Shaping a nanobody against a DUF309 protein

A tryptophan, with its broad, flat ring, sits on one of the helices at the site we are considering. Around it lies a mix of oily and charged side chains, and a nearby loop adds a lysine and an arginine. The target is a DUF309 domain-containing protein from Nautiliaceae, possibly just one domain of it, and the binder is a nanobody. Every structure and binding effect here comes from computation, and none is measured in a laboratory.

The target sequence is: MNEFEKYKQYIINGQYFEAHEVLEEVWQELRKTDDEIQWAYKGLINAAVAMELKKRKRKEEVYKMVWGNFEKYRKFYELSEEIKKTAEFAEKYKPF

The starting nanobody is: EVQLVESGGGLVQPGGSLRLSCAASGFTYLRISMAWFRQAPGKEREFVAESIDPGDTKYGASVVGRFTMSRDDSKNTVYLQMNSLRAEDTAVYYCAALTLDPDLFLKVYWGQGTLVTVSS

Predicted structure:
């Protein structure tokens, strides 16, 4: 199972911390490069973080701010069909 | 870098009390919560207490009513007051911090632990 399939499965299971970890592992190598796909990963990671913050009952302002970063990077989700579909999946779990 | 240093562990008789401290430093953005965990020899790490916000503290079932977590934000320190101690409370106690870093990623930091032994 690739990292995007794992991410989606973790989100389905309510394991948002684990969802962000699986993409962060790949992002750590991508951030060492000029590949703009790193921003798509960062956006998807931030979506999962926002979901986790709501699960932990943080204030709405906090997880809305984090979700705003997922939206900020929206243009990068077009870099691949798989990322685009993963972002569309994550949108269904918007925590507000 | 976030660093957590526990102190206050030691030997205590059953029915006794100890107060653990965890001094925290190096937070780079947002501290989401502070927590205490414990691990007895041969057992999995067990949740003890978590402070999410001021005044919102949760406890593990095995310690509720006996342990109290508190905080002193001026010293960046959290405490665990342990009363009515029992032999089964013997463990290494770990302080943990859940943070949000500047990239808006979640990170967990752990202290080195402090040993509590409850024994006659």
């Amino acid at each position: 199972m690739n990292e995007f399939e794992k991410y989606k499965q973790y989100i389905i299971n309510g394991q948002y911390f684990e969802a962000h970890e699986v993409l962060e592992e790949v992002w750590q190598e991508l951030r060492k490069t000029d590949d703009e796909i790193q921003w798509a990963y960062k956006g998807l990671i931030n979506a999962a973080v926002a979901m986790e913050l709501k699960k932990r009952k943080r204030k709405e302002e906090v997880y809305k701010m984090v979700w705003g970063n997922f939206e900020k990077y929206r243009k990068f989700y077009e870099l691949s069909e798989e990322i685009k579909k993963t972002a569309e999946f994550a949108e269904k779990y918007k925590p507000f | 870098e976030v660093q957590l240093v526990e102190s206050g562990g030691g030997l205590v008789q059953p029915g006794g009390s100890l107060r653990l401290s965890c001094a925290a430093s190096g937070f780079t953005y947002l501290r989401i919560s502070m927590a205490w965990f414990r691990q007895a020899p041969g057992k999995e790490r067990e949740f003890v207490a978590e402070s999410i916000d001021p005044g919102d503290t949760k406890y593990g079932a095995s310690v509720v009513g006996r342990f109290t977590m508190s905080r002193d934000d001026s010293k960046n320190t959290v405490y665990l007051q342990m009363n009515s101690l029992r032999a089964e409370d013997t463990a290494v106690y770990y302080c943990a911090a859940l943070t949000l870093d500047p990239d808006l990623f979640l990170k967990v930091y752990w202290g080195q632990g402090t040993l509590v032994t409850v024994s006659s």

Numbering runs sequentially along each chain, not by an antibody scheme. The nanobody's CDR3 loop lies against the target's helices, while CDR1 and CDR2 reach toward the target's R56 and R58. Every swap is in the nanobody, and each variant is compared with the baseline, the best design so far.

We begin with I52K and L106V. In CDR2, I52 makes a backbone hydrogen bond to the target's R58. In CDR3, L106 rests against the target's F17, H20, V49 and E52, with a backbone hydrogen bond to H20. Predicted affinity decreases sharply, and no reliable binding pose emerges. Valine may be too short for that pocket, and lysine brings positive charge toward an arginine.

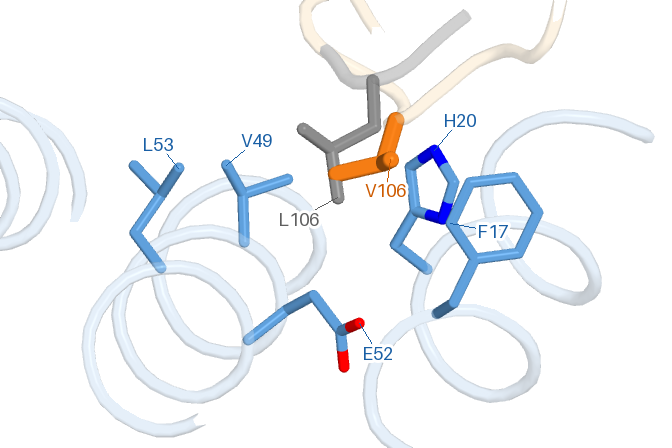
L106V is overlaid on the earlier pose near target F17, H20, V49 and E52, with the old side chain gray, the new one orange and target residues blue. Throughout, dashed lines are the polar contacts of just the one model drawn; the text goes by what most predictions agree on, which may be fewer bonds.

Next come E50I and D103Q. The binder's E50, in CDR2, forms a salt bridge with the target's R56, and its D103, in CDR3, forms one with the target's K42. The pair is computed to be highly unfavorable. The nanobody cannot be placed with confidence, plausibly because neither replacement can pair with a positive charge.

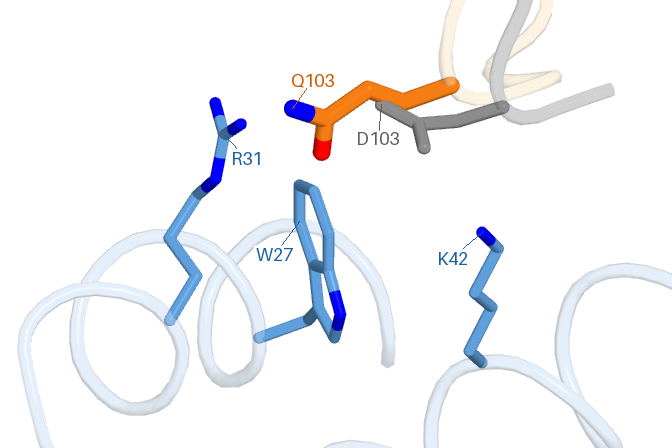
D103Q is overlaid on the earlier pose beside target W27, R31 and K42.

S33G and L100Q alter lighter contacts: S33 in CDR1 grazes the target's R56, and L100 in CDR3 brushes the target's V49, L53 and V66. This is predicted to be very harmful, leaving no dependable pose. Such faint contacts hardly explain it, though glycine could loosen CDR1 and glutamine may suit oily neighbors poorly.

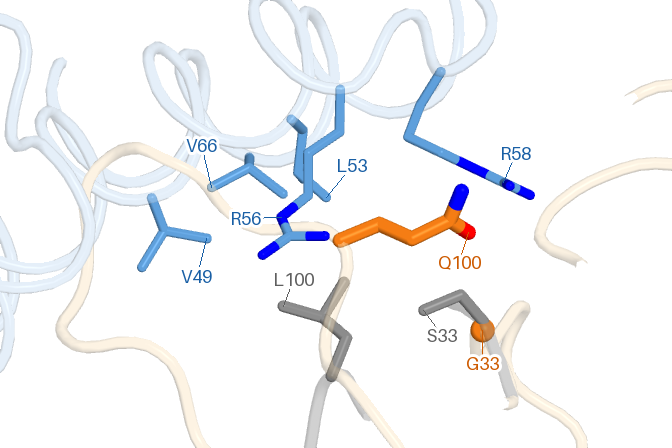
L100Q and S33G are overlaid on the earlier pose near target V49, L53, R56 and V66.

Now take L98F with L106R. In CDR3, L98 leans on the target's F17 and R56, while L106 occupies its pocket beside the same F17. Predicted affinity decreases greatly, and the binding position becomes uncertain. A long, charged arginine may fit badly where leucine sat, or the added ring may crowd the loop.

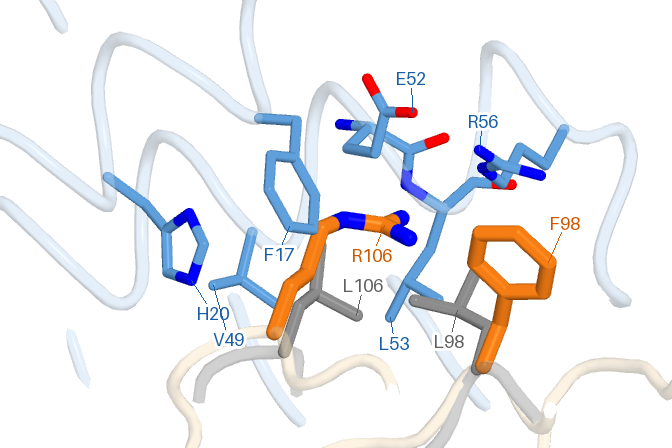
L106R and L98F are overlaid on the earlier pose among target F17, H20, E52 and R56.

L104N and F105Y change neighbors in CDR3. L104 touches the target's M65, V66 and N69, and its backbone hydrogen-bonds to the target's N46. F105 nestles among the target's E24, W27, K42 and I45, where W27 is the tryptophan we opened with. The variant is computed to be strongly unfavorable, with no trustworthy pose. Both swaps add polar groups, which may be costly to bury.

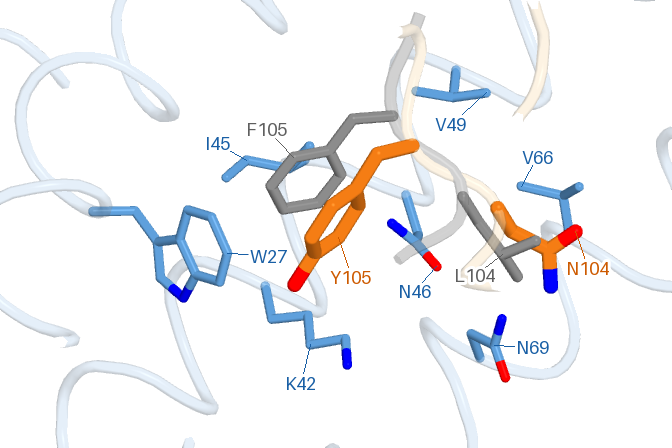
F105Y and L104N are shown with target W27, K42, I45, N46 and V66.

Consider D53S and V108Y. D53 in CDR2 has a salt bridge to the target's R58, and V108 in CDR3 touches the target's F17. Predicted affinity increases, and this variant becomes the baseline, carrying both swaps forward. S53 makes no lasting contact, while Y108 keeps F17 and adds a hydrogen bond to the target's R56. Tyrosine plausibly helps by offering both a ring and a hydroxyl, although the swaps are not tested separately.

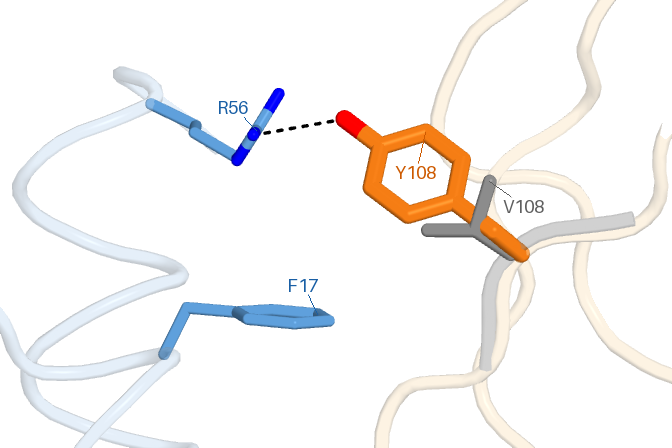
V108Y is shown with target F17 and R56.

On this baseline we try L104V and L106D, replacing the leucines that lie against the target's M65 and V66 and its F17 and V49, respectively. Together they are predicted to be severely harmful, and no convincing pose remains. Aspartate would put a negative charge in a partly oily pocket, close to the target's E52.

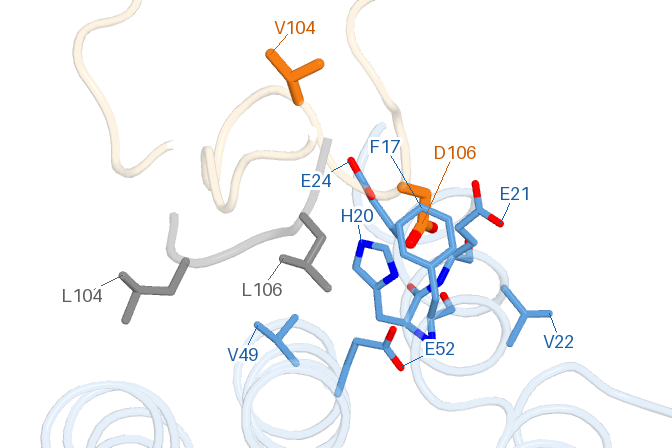
L106D and L104V are overlaid on the earlier pose, with target F17, H20, V49 and E52 drawn.

I32W is paired with F105Y. In CDR1, I32 contacts the target's L53 and R58, with a backbone hydrogen bond to R58, while F105 sits by the target's W27. Predicted affinity decreases. W32 only skims R58, and Y105 keeps the target's E24 and W27 but loses K42 and I45. The binder's D103 trades its salt bridge with K42 for one with the target's R31 and loses its bond to N46, suggesting that CDR3 has shifted.

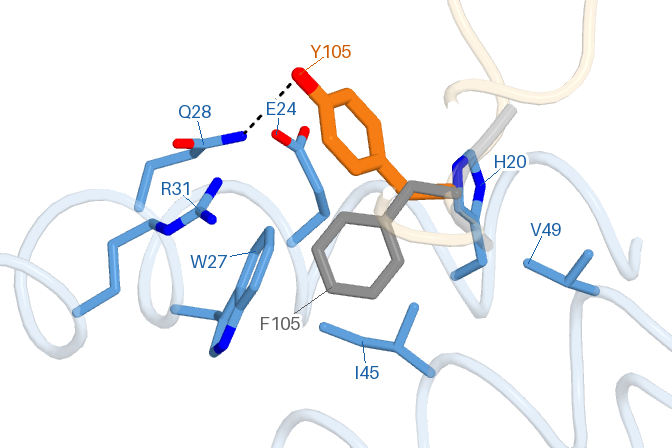
F105Y is shown with target E24, W27, R31 and I45.

With S33Q and L106N, we change the serine that grazes the target's R56 and the leucine beside the target's F17 and H20. The result is computed to be very unfavorable, and the pose is unresolved. Asparagine is close to leucine in size, so its polarity may be the problem, though the larger residue at 33 could contribute.

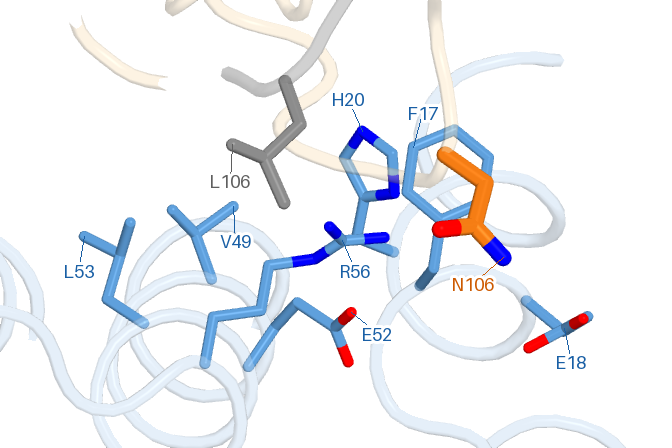
L106N is overlaid on the earlier pose near target F17, H20, V49 and E52.

F105Y and L106S replace the adjacent residues that cover the target's W27 and I45 and its F17 and V49. Predicted affinity decreases steeply, with no credible placement. Serine would probably leave much of the leucine's pocket empty.

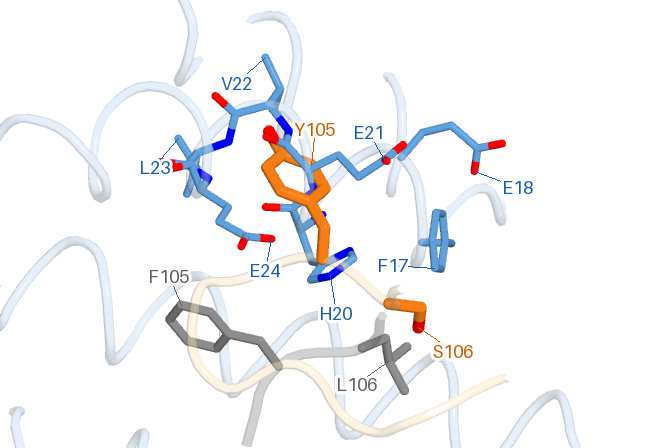
L106S and F105Y are overlaid on the earlier pose near target F17, H20 and E24.

We turn to L104V with F105Y, at the residues facing the target's M65 and V66 and its W27 and I45. This combination is predicted to be harmful. V104 keeps the target's N46 and V66 but gives up M65 and N69. Y105 again loses K42 and I45, and the binder's D103 again moves to the target's R31. Seeing this with different partner swaps suggests that tyrosine's hydroxyl keeps the ring from settling as phenylalanine does.

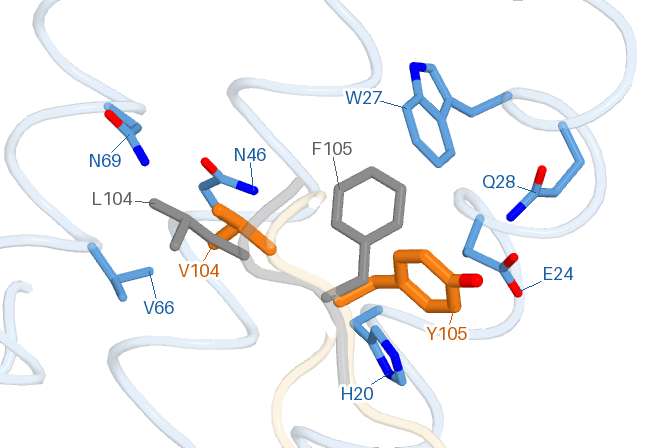
F105Y and L104V are shown with target E24, W27, N46 and V66.

L104Q and F105V address the same leucine by the target's M65 and the same ring by its W27. Here predicted affinity decreases by a wide margin. Q104 retains only the backbone bond to the target's N46, V105 touches only the target's E24, and the binder's D103 leaves K42 for the target's R31. The lost hydrophobic packing is the likely cost.

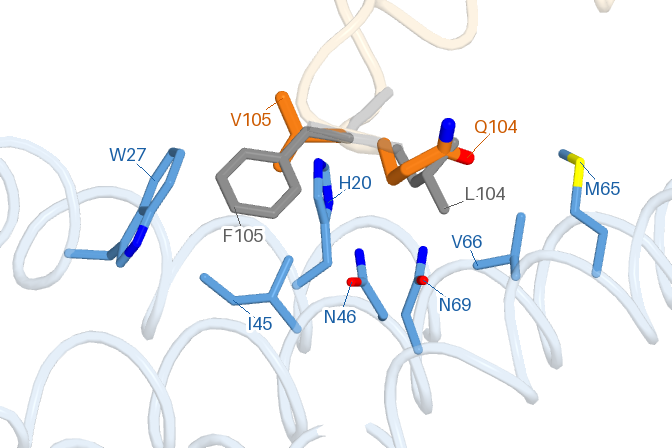
F105V and L104Q are shown with target W27, I45, N46, M65 and V66.

Then come L104T and F105R, again where the binder covers the target's M65, V66, W27 and I45. The change is computed to be unfavorable. T104 hydrogen-bonds to the target's N46 and N69. R105 lies along the target's W27 and forms a salt bridge with E24, but also approaches the target's positively charged R31. The new polar contacts apparently do not repay that repulsion and the lost packing.

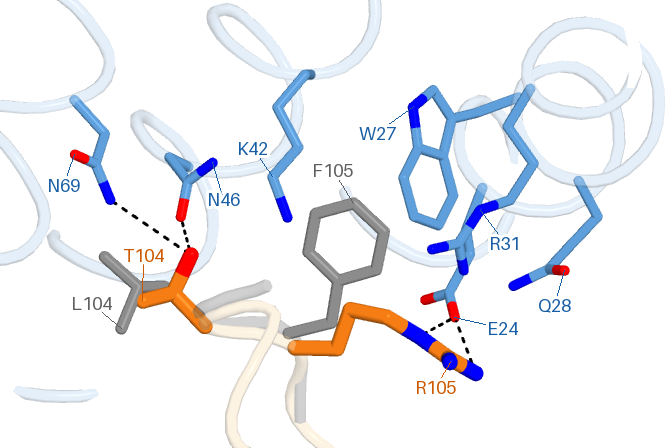
F105R and L104T are shown with target E24, W27, R31, N46 and N69.

S33G and L100A trim the serine near the target's R56 and the leucine that, in this baseline, rests on the target's L53. They are predicted to be highly harmful, and no firm pose is found. Alanine may be too small, but glycine at 33 also accompanied the earlier loss with L100Q, so either position could be responsible.

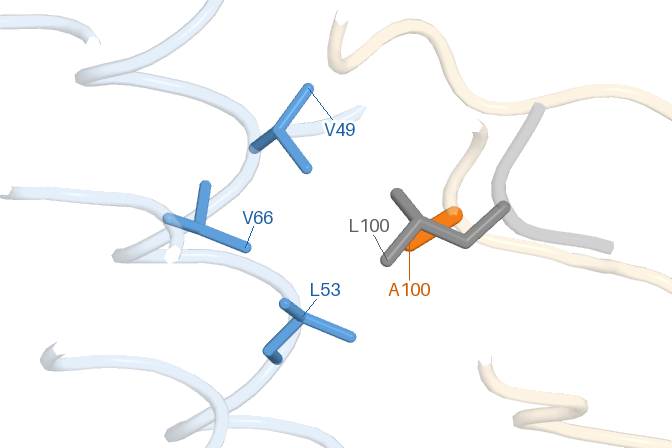
L100A is shown with target V49, L53 and V66.

L100Y and F105L replace the residues on the target's L53 and W27, respectively. Predicted affinity decreases substantially. Y100 reaches the target's V49, M65 and V66 and hydrogen-bonds to N46 and N69, while L105 keeps W27, K42 and I45. However, the binder's D103 and L104 both lose their backbone bonds to N46. The tyrosine may gain its contacts by displacing the rest of the loop.

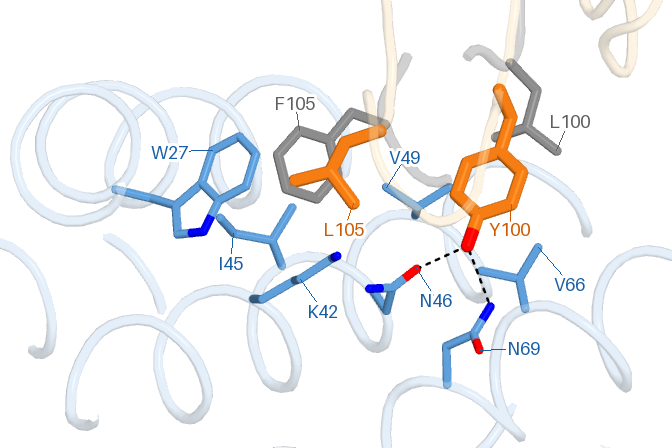
F105L and L100Y are shown with target W27, K42, I45, N46, V49 and N69.

Now we combine L100T and D103Q. L100 touches the target's L53. D103 in this baseline lies against the target's W27, makes backbone hydrogen bonds to K42 and N46, and keeps its salt bridge with K42. The pair is computed to be deeply unfavorable, without a reliable pose. Both variants carrying D103Q end this way, which hints that the charge matters.

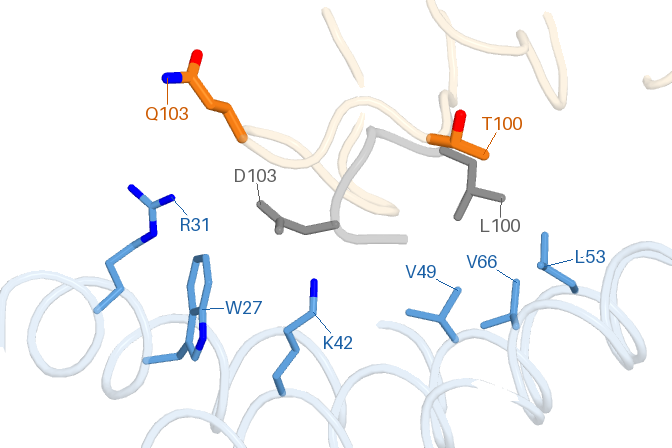
L100T and D103Q are overlaid on the earlier pose near target W27, K42, V49 and L53.

F105L and L106P alter the ring beside the target's W27 and the leucine whose backbone bonds to the target's H20. Predicted affinity decreases drastically, and the nanobody has no clear placement. Since L105 does hold a pose alongside Y100, suspicion falls on proline, which restricts the backbone and cannot donate a hydrogen bond.

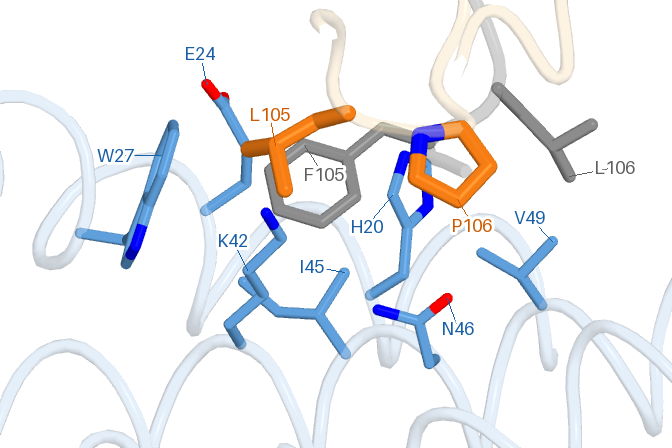
L106P and F105L are shown with target H20, W27, I45 and V49.

L30V and L100V shorten a CDR1 leucine that brushes the target's V62 and the CDR3 leucine on the target's L53. This is predicted to be harmful. Both valines keep those same contacts, so the reason is unclear.

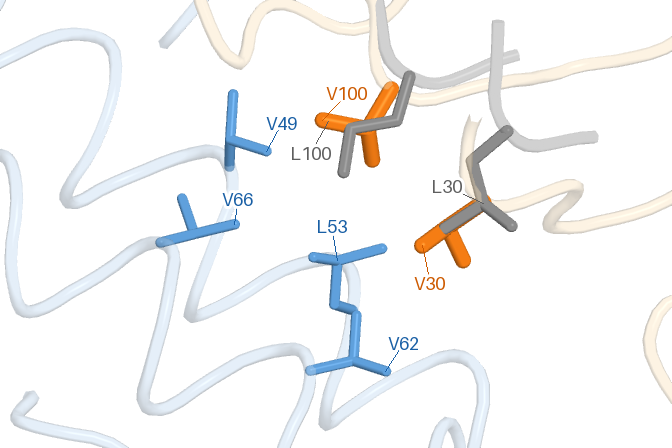
L100V and L30V are shown with target V49, L53, V62 and V66.

Take L30G and I52W, where L30 brushes the target's V62 and I52 now lies against the target's R58. The variant is computed to be favorable and becomes the baseline. G30 has no persistent contact, while W52 rests on the target's R56 and makes a backbone hydrogen bond to R58. In CDR1, the binder's Y29 gains the target's M65, and the binder's R31 takes over a backbone bond to R58 from I32. The binder's L98 loses R56 and L104 loses N69. A tryptophan ring suits an arginine neighbor, and glycine may let CDR1 resettle, so either swap could account for the gain.

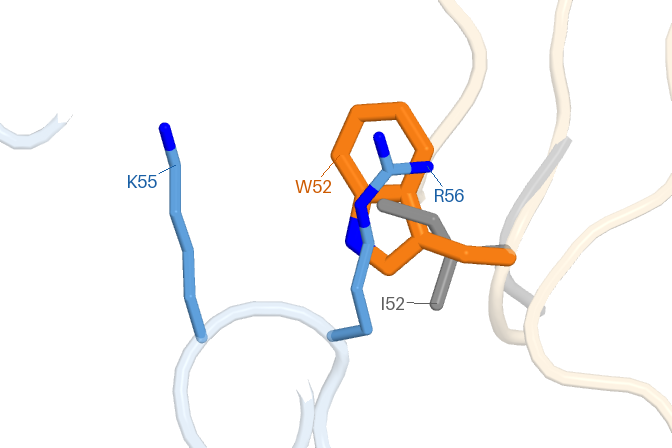
I52W is shown with target K55 and R56, with the old binder overlaid on the new pose.

The best design overall therefore carries L30G, I52W, D53S and V108Y. Its predicted affinity is far higher than that of the start, and its interface is modelled with confidence.

Its sequence is: EVQLVESGGGLVQPGGSLRLSCAASGFTYGRISMAWFRQAPGKEREFVAESWSPGDTKYGASVVGRFTMSRDDSKNTVYLQMNSLRAEDTAVYYCAALTLDPDLFLKYYWGQGTLVTVSS

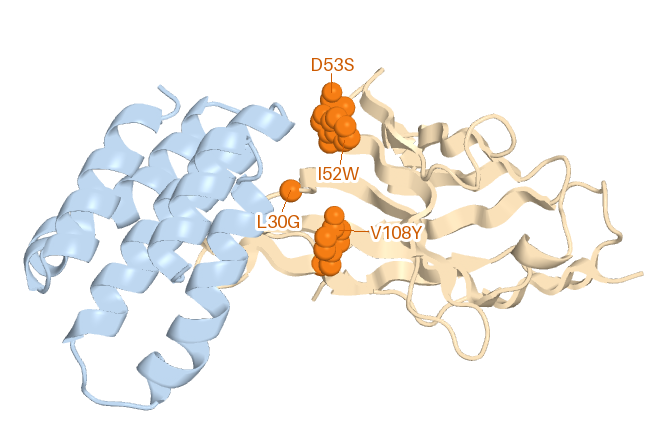
The whole final complex is shown with the target pale blue, the binder pale orange and the side chains that differ from the start as orange spheres.

So what does this target want? Swaps always come in pairs, so each preference is an inference. The predictions favor a hydrophobic CDR3 core: L104 against the target's M65 and V66, F105 between its W27 and I45, and L106 by its F17 and V49, with backbone hydrogen bonds to its N46 and H20. The binder's L98 and L100 support that core on the target's F17 and L53.

Around it, the predictions favor acidic binder residues, D103 facing the target's K42 and E50 facing its R56, while the acid at binder position 53 appears dispensable. They also favor keeping the binder's I32 and S33 near the target's R56. The binder has room for aromatic rings at 52, on the target's R56, and at 108, on its F17, and it accommodates glycine at 30.

What the predictions disfavor is making the core leucines smaller or more polar, above all L106, where every variant tried loses its pose. They also argue against even an added hydroxyl on F105, and against new contacts that come at the expense of the backbone bonds to the target's N46.